User: The target is a CdiI immunity protein domain-containing protein, and the site mixes charged helices, nonpolar side chains and a strand with exposed backbone. How can an antibody Fv suit all three?

Target: MGSFFNIGRKPCSNNYSDRSLTVGLDRSSSNALEALFDDAFQEHYPELHEKIMLYLPLDQIVLAELEKEEFNVAIKAVRECINNRTELTRGQTSQKLAWEEYMEPIIQQDERYQQS

Starting Fv: VH: EVQLVESGGGLVQPGGSLRLSCAASGFTTNFGRMNWVRQAPGKGLEWVGEIITTRTEITTHYAESVKGRFTISRDDSKNSLYLQMNSLKTEDTAVYYCARDGGGFYINGELQGAFGPWGQGTTVTVSS VL: DIVMTQTPLSLSVTPGQPASISCKSSQSVLDDDGFTLLNWVLQKPGQSPQRLIYEVYERDSGVPDRFSGSGSGTDFTLKISRVEAEDVGVYYCMQSVGYLTFGQGTKLEIK

This is the structural model for those sequences.
Amino acid sequence: MGSFFNIGRKPCSNNYSDRSLTVGLDRSSSNALEALFDDAFQEHYPELHEKIMLYLPLDQIVLAELEKEEFNVAIKAVRECINNRTELTRGQTSQKLAWEEYMEPIIQQDERYQQS
Amino acid sequence: EVQLVESGGGLVQPGGSLRLSCAASGFTTNFGRMNWVRQAPGKGLEWVGEIITTRTEITTHYAESVKGRFTISRDDSKNSLYLQMNSLKTEDTAVYYCARDGGGFYINGELQGAFGPWGQGTTVTVSS
Amino acid sequence: DIVMTQTPLSLSVTPGQPASISCKSSQSVLDDDGFTLLNWVLQKPGQSPQRLIYEVYERDSGVPDRFSGSGSGTDFTLKISRVEAEDVGVYYCMQSVGYLTFGQGTKLEIK
């Protein structure tokens, strides 16, 4: 088992475990997403990068503590990082696939999510 | 639970054509990497080709032994993958498997997908 | 193409005894992110293949602890600490750095 992505909370629940939107991935998929998040955040969003990756030594990547504005900025940054790539390497293809298959559907369920 | 079920195999003469299907169930497979792998009687596993589906494009790649004769395609409305095989040769005789390249994942501790299941296979026999 | 070479191609084991299968790759199976994408696949008699181990060491869900993977560079090993009757079948190593390639297979039988 690789990293757990603690994305956020479903609406209408007071129980933390019932409300948590946590995605557990195998090691290769979680590593691909870690690399993607480094590329998306490290240079232009270093404070977001630090906040999201704080618990990585405990195998956790955490979006749940981002405020609504921060959450949507983070999502937009990842989407732009992917969209700005051309002629993807096989590694970058894996990063895009992990994001689109495992993260996007869950992110769109988050109560903070804003579709622009 | 994700399941893959191949169908469409049969007996054909050299030079003939056949279309295999791979039906997916358990969740929508709009995105991802899917593979066709074959196994000749009494032989090992051999990669045939892949289809990679992203939000912006679909790409395919093929083993040299089948390039130009086989085509992988998909139909999202039927959650299905196809292998069109043309100009069949006796060495194409095999059990054909579809396989999903991807991991199981968990939402709130509940397993949502299994690691890339392989289908049960469908048999293609090319013989005069 | 990355060629995967397995030894032995056949292995006959008394139940309860260990088994070991070697796999060598013709070139590195290290991906762009620094992960070694070496996998082990088992095909039990009359069944489709199933993955046992990925990334050299990582057991898939439901795979017993008696299966372990090791290795580095181009040399890899699958070990079964105590073979059981249910372990019979053909074991393949497989790389997924590029387009998939498989070893020739190792048939495991019970004496």
């Amino acid at each position: 088992m690789g990293s757990f992505f603690n994305i956020g909370r479903k609406p209408c629940s007071n129980n933390y475990s019932d409300r948590s939107l946590t995605v557990g991935l195998d090691r290769s998929s979680s590593n691909a997403l870690e690399a993607l998040f480094d590329d998306a955040f490290q240079e232009h969003y270093p404070e977001l990068h630090e906040k999201i990756m704080l618990y990585l030594p405990l195998d956790q990547i955490v979006l749940a503590e981002l405020e609504k504005e921060e959450f949507n900025v983070a999502i937009k940054a990842v989407r732009e990082c992917i969209n700005n790539r051309t002629e993807l390497t096989r590694g970058q293809t894996s990063q895009k696939l992990a994001w689109e298959e495992y993260m996007e559907p869950i992110i769109q369920q988050d109560e903070r999510y804003q579709q622009s | 639970e994700v399941q893959l079920v191949e169908s469409g195999g049969g007996l054909v003469q050299p030079g003939g054509s056949l279309r295999l299907s791979c039906a997916a169930s358990g969740f929508t497979t709009n995105f991802g990497r899917m593979n066709w792998v074959r196994q000749a009687p009494g032989k090992g596993l051999e990669w045939v080709g892949e289809i990679i589906t992203t939000r912006t494009e679909i790409t395919t790649h093929y083993a040299e032994s089948v390039k130009g004769r086989f085509t992988i395609s998909r139909d999202d409305s039927k959650n299905s993958l196809y292998l069109q095989m043309n100009s069949l040769k006796t060495e194409d005789t095999a059990v054909y498997y579809c396989a999903r390249d991807g991991g199981g994942f968990y939402i709130n501790g509940e397993l949502q997908g299994a690691f890339g299941p392989w289908g049960q296979g469908t048999t293609v026999t090319v013989s005069s | 193409d990355i060629v995967m070479t397995q030894t032995p191609l056949s292995l006959s084991v008394t139940p309860g005894q260990p088994a070991s299968i070697s796999c060598k790759s013709s070139q590195s199976v290290l991906d762009d992110d620094g992960f070694t994408l070496l996998n082990w696949v088992l095909q039990k008699p009359g069944q489709s293949p199933q993955r046992l181990i990925y990334e050299v060491y990582e057991r898939d869900s439901g795979v017993p602890d008696r299966f372990s993977g090791s290795g580095s560079g181009t040399d890899f090993t699958l070990k079964i600490s105590r073979v059981e009757a249910e372990d019979v079948g053909v074991y393949y190593c497989m790389q997924s750095v590029g387009y998939l390639t498989f070893g020739q297979g190792t048939k495991l039988e019970i004496k």

Advisor: It has to balance charge pairing, nonpolar packing and hydrogen bonding within the space available. The structures and binding effects described here may be plausible, but all are computed rather than measured. Numbering runs sequentially along each chain and follows no antibody scheme.

User: What does light-chain D33F do in CDR-L1?

Advisor: It ranks far better and becomes the baseline, the best design so far, on which further mutations are made. The aspartate only grazes target Ala35 and Gln95, whereas phenylalanine lies against both, plus Asn31, Ala32 and Gly91. The ring probably covers a helical patch whose small residues leave room for it and offer a carboxylate little.

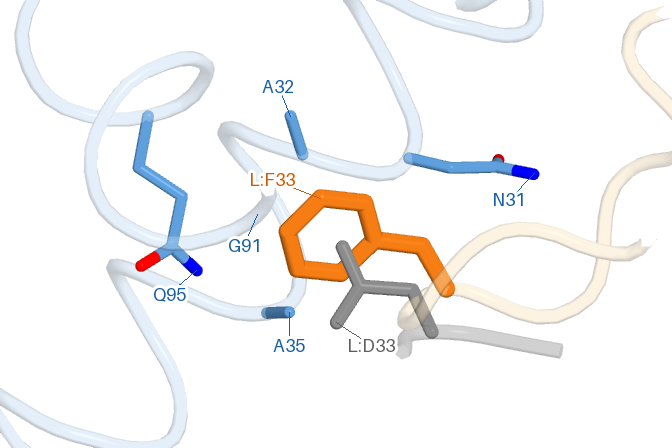
Light-chain D33F is shown with the old side chain gray, the new one orange, and target Asn31, Ala32, Ala35, Gly91 and Gln95 blue. In every panel, a dashed line is a polar contact in that particular model; some don't hold up in repeat predictions, and the text doesn't count them.

User: What about heavy-chain Y106R in CDR-H3?

Advisor: This variant ranks far worse, so tyrosine stays. Heavy-chain Tyr106 pairs backbone to backbone with target Gly24, while the arginine variant cannot be placed reliably. Arginine has the same backbone groups, so the ring may help hold the loop against the strand, or the added charge may be unwelcome.

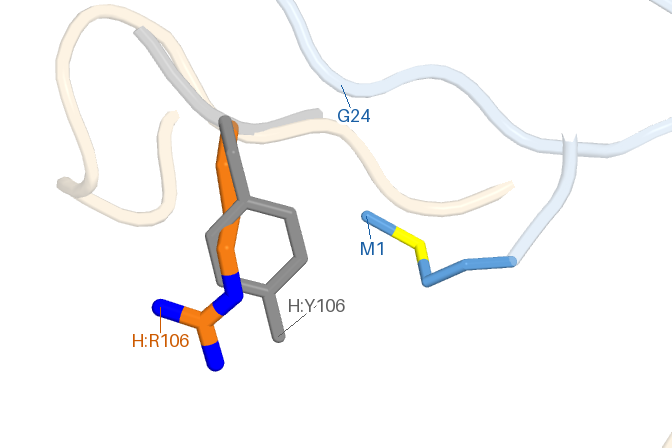
Heavy-chain Y106R appears beside target Met1 and Gly24.

User: And its neighbor, heavy-chain F105V?

Advisor: Valine ranks better and is carried forward. Both side chains rest on target Leu25 and Tyr102. Elsewhere, heavy-chain Asn108 gains packing with target Leu21, and light-chain Glu55 gains a hydrogen bond to target Ser28. A compact nonpolar group may serve this patch while letting its surroundings settle.

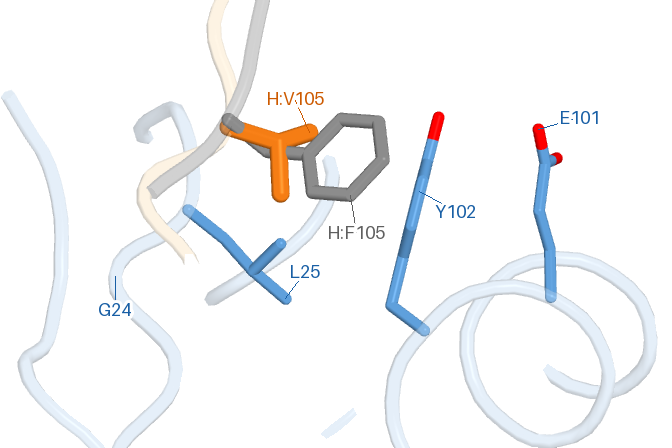
Heavy-chain F105V is drawn with target Gly24, Leu25, Glu101 and Tyr102.

User: How does heavy-chain R100H fare in the same loop?

Advisor: It ranks far worse and is dropped. Arginine forms a salt bridge with target Glu101, but the shorter, mostly neutral histidine holds no lasting contact. Heavy-chain Ile52 also loses its packing on target Leu97. Gains elsewhere, including a salt bridge from heavy-chain Glu57 to target Lys96, apparently cannot compensate.

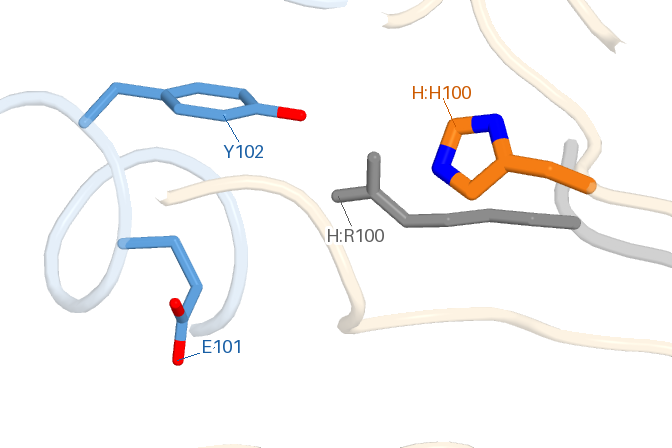
Heavy-chain R100H is shown with target Glu101 and Tyr102.

User: What happens with heavy-chain I107V?

Advisor: The variant ranks worse, leaving the baseline unchanged. This CDR-H3 isoleucine spans target Val23 on the strand and Ile106 on a helix. Valine, one carbon smaller, reaches only the latter, which suggests that nonpolar reach matters here.

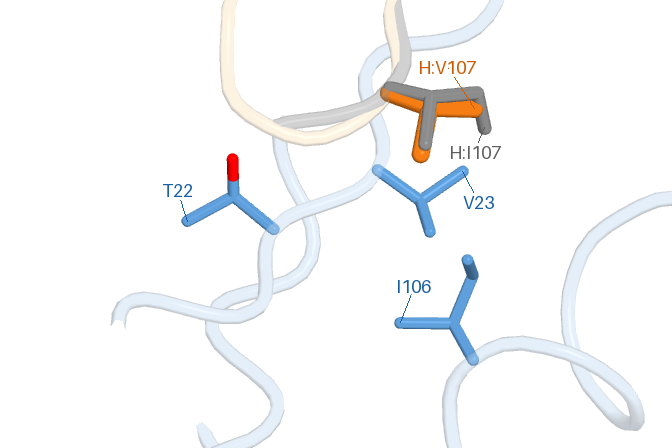
Heavy-chain I107V appears with target Thr22, Val23 and Ile106.

User: And heavy-chain T56R/V105Y together?

Advisor: The pair ranks far worse, and neither is kept. In the baseline, heavy-chain Thr56 in CDR-H2 hydrogen-bonds to target Lys96, and heavy-chain Val105 meets target Leu25 and Tyr102. The variant has no dependable modelled arrangement. Repulsion between arginine and lysine is conceivable, as is crowding by the new tyrosine, but the two cannot be separated.

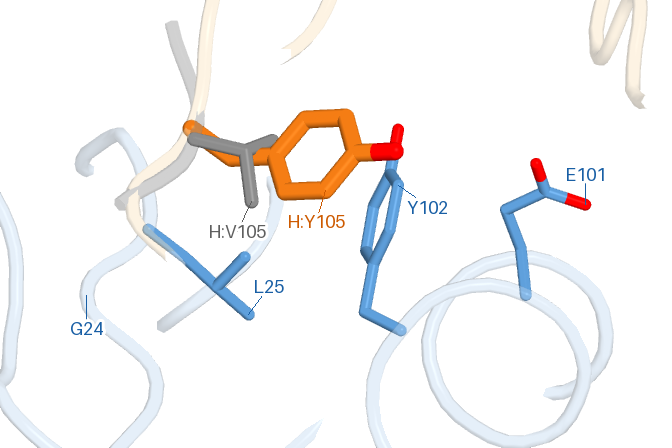
Heavy-chain V105Y is drawn near target Gly24, Leu25, Glu101 and Tyr102.

User: What does heavy-chain N108Q do?

Advisor: Glutamine ranks worse, so CDR-H3 retains asparagine. Both pack against target Leu21 and hydrogen-bond to the backbone of target Thr22, and glutamine adds a bond to the backbone of target Ser20. These contacts do not explain the decline, though a longer side chain may cost more to hold still.

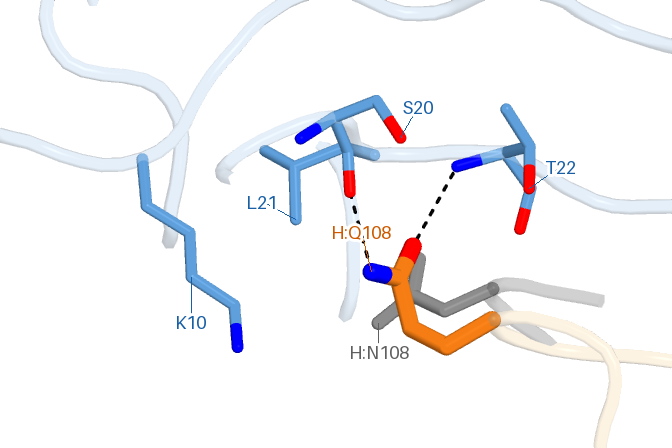
Heavy-chain N108Q is shown with target Lys10, Ser20, Leu21 and Thr22.

User: How about heavy-chain I107M with light-chain D32H?

Advisor: Together they rank far worse, and the baseline stands. The isoleucine contacts target Val23 and Ile106, while the aspartate rests on target Gly91 and hydrogen-bonds to its backbone. With both replaced, the prediction settles on no trustworthy placement, so neither mutation can be singled out.

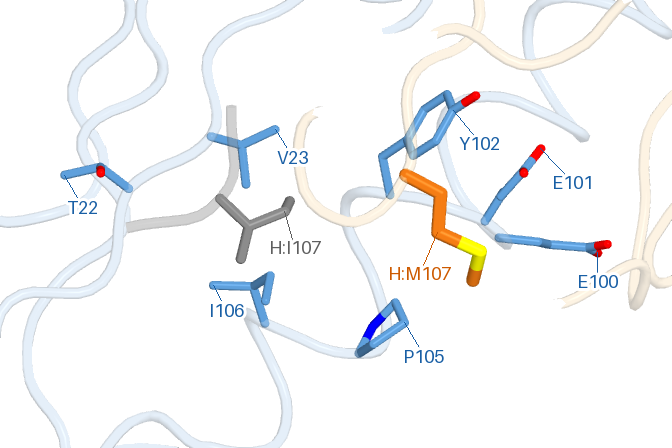
Heavy-chain I107M, laid onto the earlier design's pose, appears with target residues including Val23, Tyr102 and Ile106.

User: What comes of heavy-chain F31L/G104P?

Advisor: This combination ranks better and becomes the baseline. In CDR-H1, leucine packs against target Glu100 and Glu101 as phenylalanine does. In CDR-H3, proline, like glycine, only skims target Gly24, Leu25 and Asp26. Heavy-chain Tyr106 gains packing on target Gly24, while hydrogen bonds to target Asp26 and Ser28 disappear. Proline might steady the loop, but the contacts give no clear explanation, and the credit belongs to the pair.

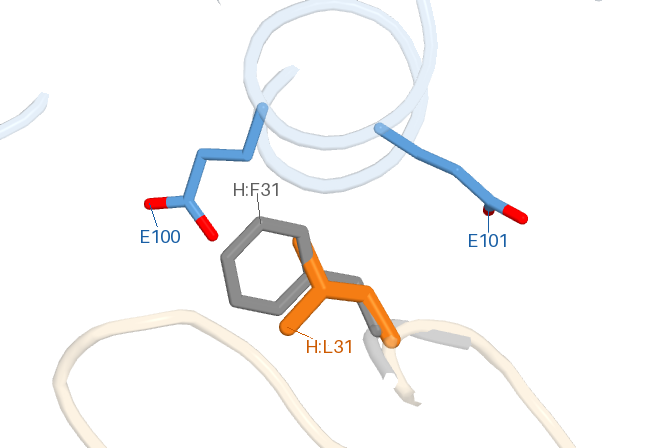
Heavy-chain F31L is drawn beside target Glu100 and Glu101.

User: And heavy-chain R100F?

Advisor: It ranks worse, so arginine remains. Phenylalanine gives up the salt bridge to target Glu101 and merely brushes target Tyr102. Heavy-chain Leu31 also loses its packing on target Glu100 and Glu101. As with histidine, a ring seems a poor substitute for a long, positively charged side chain.

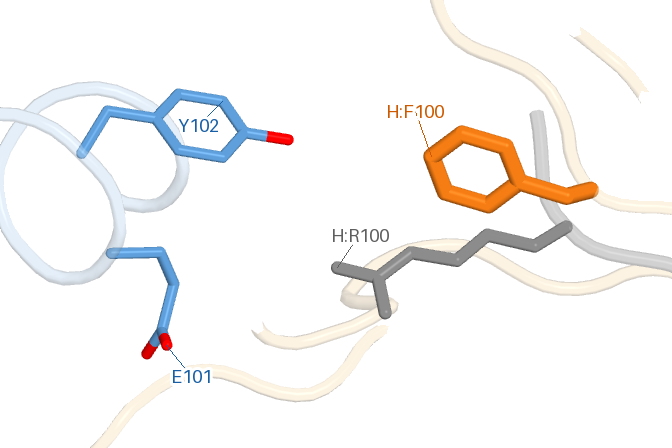
Heavy-chain R100F appears with target Glu101 and Tyr102.

User: What about heavy-chain T53W in CDR-H2?

Advisor: The ranking is about the same, and the mutation is not adopted. Either residue makes only glancing contact with target Leu97, so the extra bulk seems to add no useful surface. Heavy-chain Leu31 again loses its packing, here without evident cost.

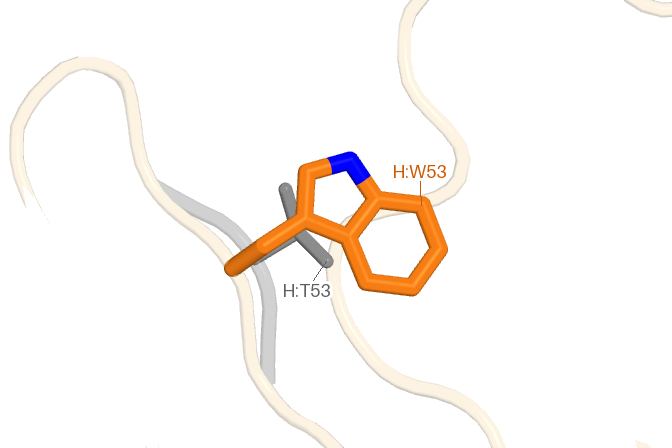
Heavy-chain T53W is shown with no target residue close enough to be drawn.

User: How does heavy-chain L31H/G32I compare?

Advisor: It ranks roughly level with the baseline, which is retained. Histidine keeps leucine's packing on target Glu100 and Glu101 and adds a hydrogen bond to the former. Isoleucine, like glycine, scarcely reaches target Leu97. Heavy-chain Thr54 and Arg55 lose some packing, so gains and losses may cancel.

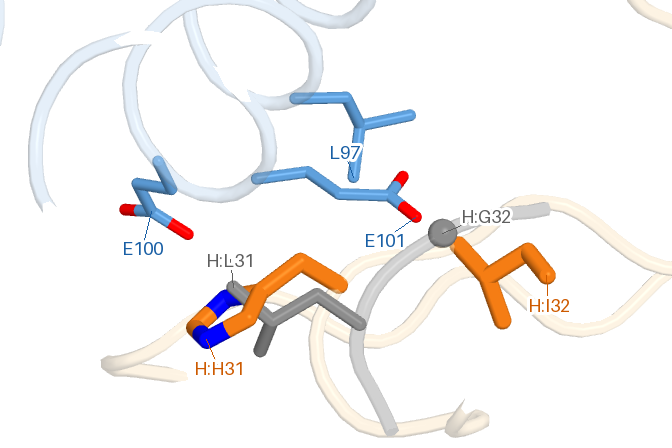
Heavy-chain L31H/G32I is drawn with target Leu97, Glu100 and Glu101.

User: What does light-chain Y99S do in CDR-L3?

Advisor: The rank hardly moves, and tyrosine stays. Its ring lies against target Arg90, which serine only just reaches. A new hydrogen bond from the backbone of light-chain Gly98 to that arginine may offset the lost packing.

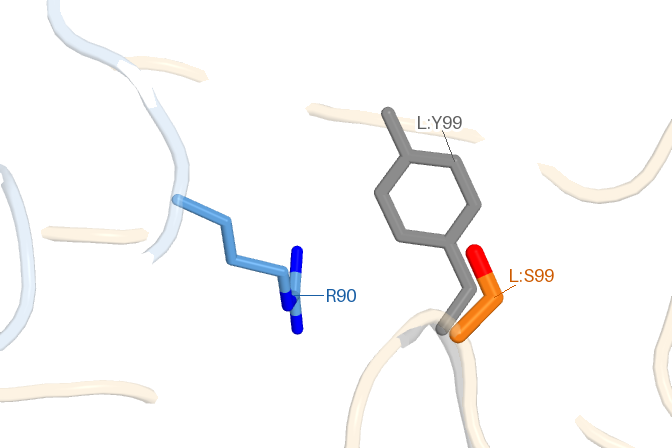
Light-chain Y99S appears beside target Arg90.

User: And heavy-chain V105F with light-chain F33N?

Advisor: That variant ranks worse and is set aside. The restored heavy-chain phenylalanine contacts target Leu25 and Tyr102, as valine does. The light-chain asparagine gains hydrogen bonds to target Gly91 and Gln95 but lacks the ring's packing on Ala35 and Gln95. Both mutations remove residues favored earlier, so either or both could contribute.

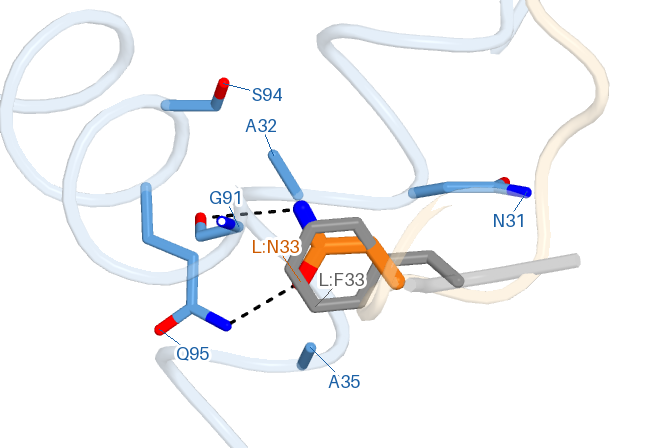
Light-chain F33N is shown with target Asn31, Ala32, Ala35, Gly91, Ser94 and Gln95.

User: What happens with heavy-chain R55T?

Advisor: Threonine ranks about equally and is not carried forward. Both residues pack against target Glu100 and hydrogen-bond to it, partly through their own backbone. Positive charge therefore seems dispensable at this CDR-H2 position, despite the acidic neighbor.

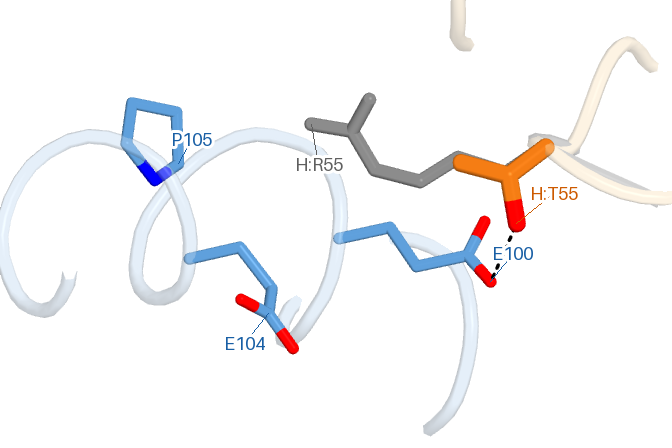
Heavy-chain R55T is drawn with target Glu100, Glu104 and Pro105.

User: Which design is best overall?

Advisor: The one carrying light-chain D33F and heavy-chain F31L/G104P/F105V. It ranks far better than the start, and its interface is predicted with confidence.

Its sequence: VH: EVQLVESGGGLVQPGGSLRLSCAASGFTTNLGRMNWVRQAPGKGLEWVGEIITTRTEITTHYAESVKGRFTISRDDSKNSLYLQMNSLKTEDTAVYYCARDGGPVYINGELQGAFGPWGQGTTVTVSS VL: DIVMTQTPLSLSVTPGQPASISCKSSQSVLDDFGFTLLNWVLQKPGQSPQRLIYEVYERDSGVPDRFSGSGSGTDFTLKISRVEAEDVGVYYCMQSVGYLTFGQGTKLEIK

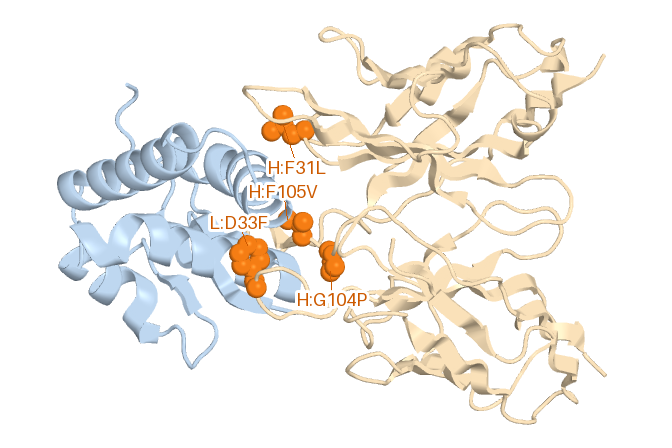
The whole final complex shows the target in pale blue, the binder in pale orange, and side chains that differ from the start as orange spheres.

User: So what does this target want from a binder?

Advisor: The predictions favor a phenylalanine ring at light-chain position 33, covering the patch around target Ala32, Ala35 and Gly91, and a long positive side chain, heavy-chain Arg100, paired with target Glu101. Along the target strand, they favor compact nonpolar Val105, aromatic Tyr106, longer nonpolar Ile107 and short polar Asn108 on the heavy chain, with the tyrosine and asparagine supplying backbone pairing. Heavy-chain Leu31 and Pro104 are favored as a pair. Heavy-chain Glu50 also forms a modelled salt bridge with target Arg90, though no variant tests it.

Heavy-chain positions 53 and 55 and light-chain position 99 tolerate the replacements tried. On the heavy chain, the predictions argue against trading Arg100 for a ring, putting arginine at 106, shortening Ile107 or lengthening Asn108. An extra hydrogen bond alone is no reason to expect tighter binding.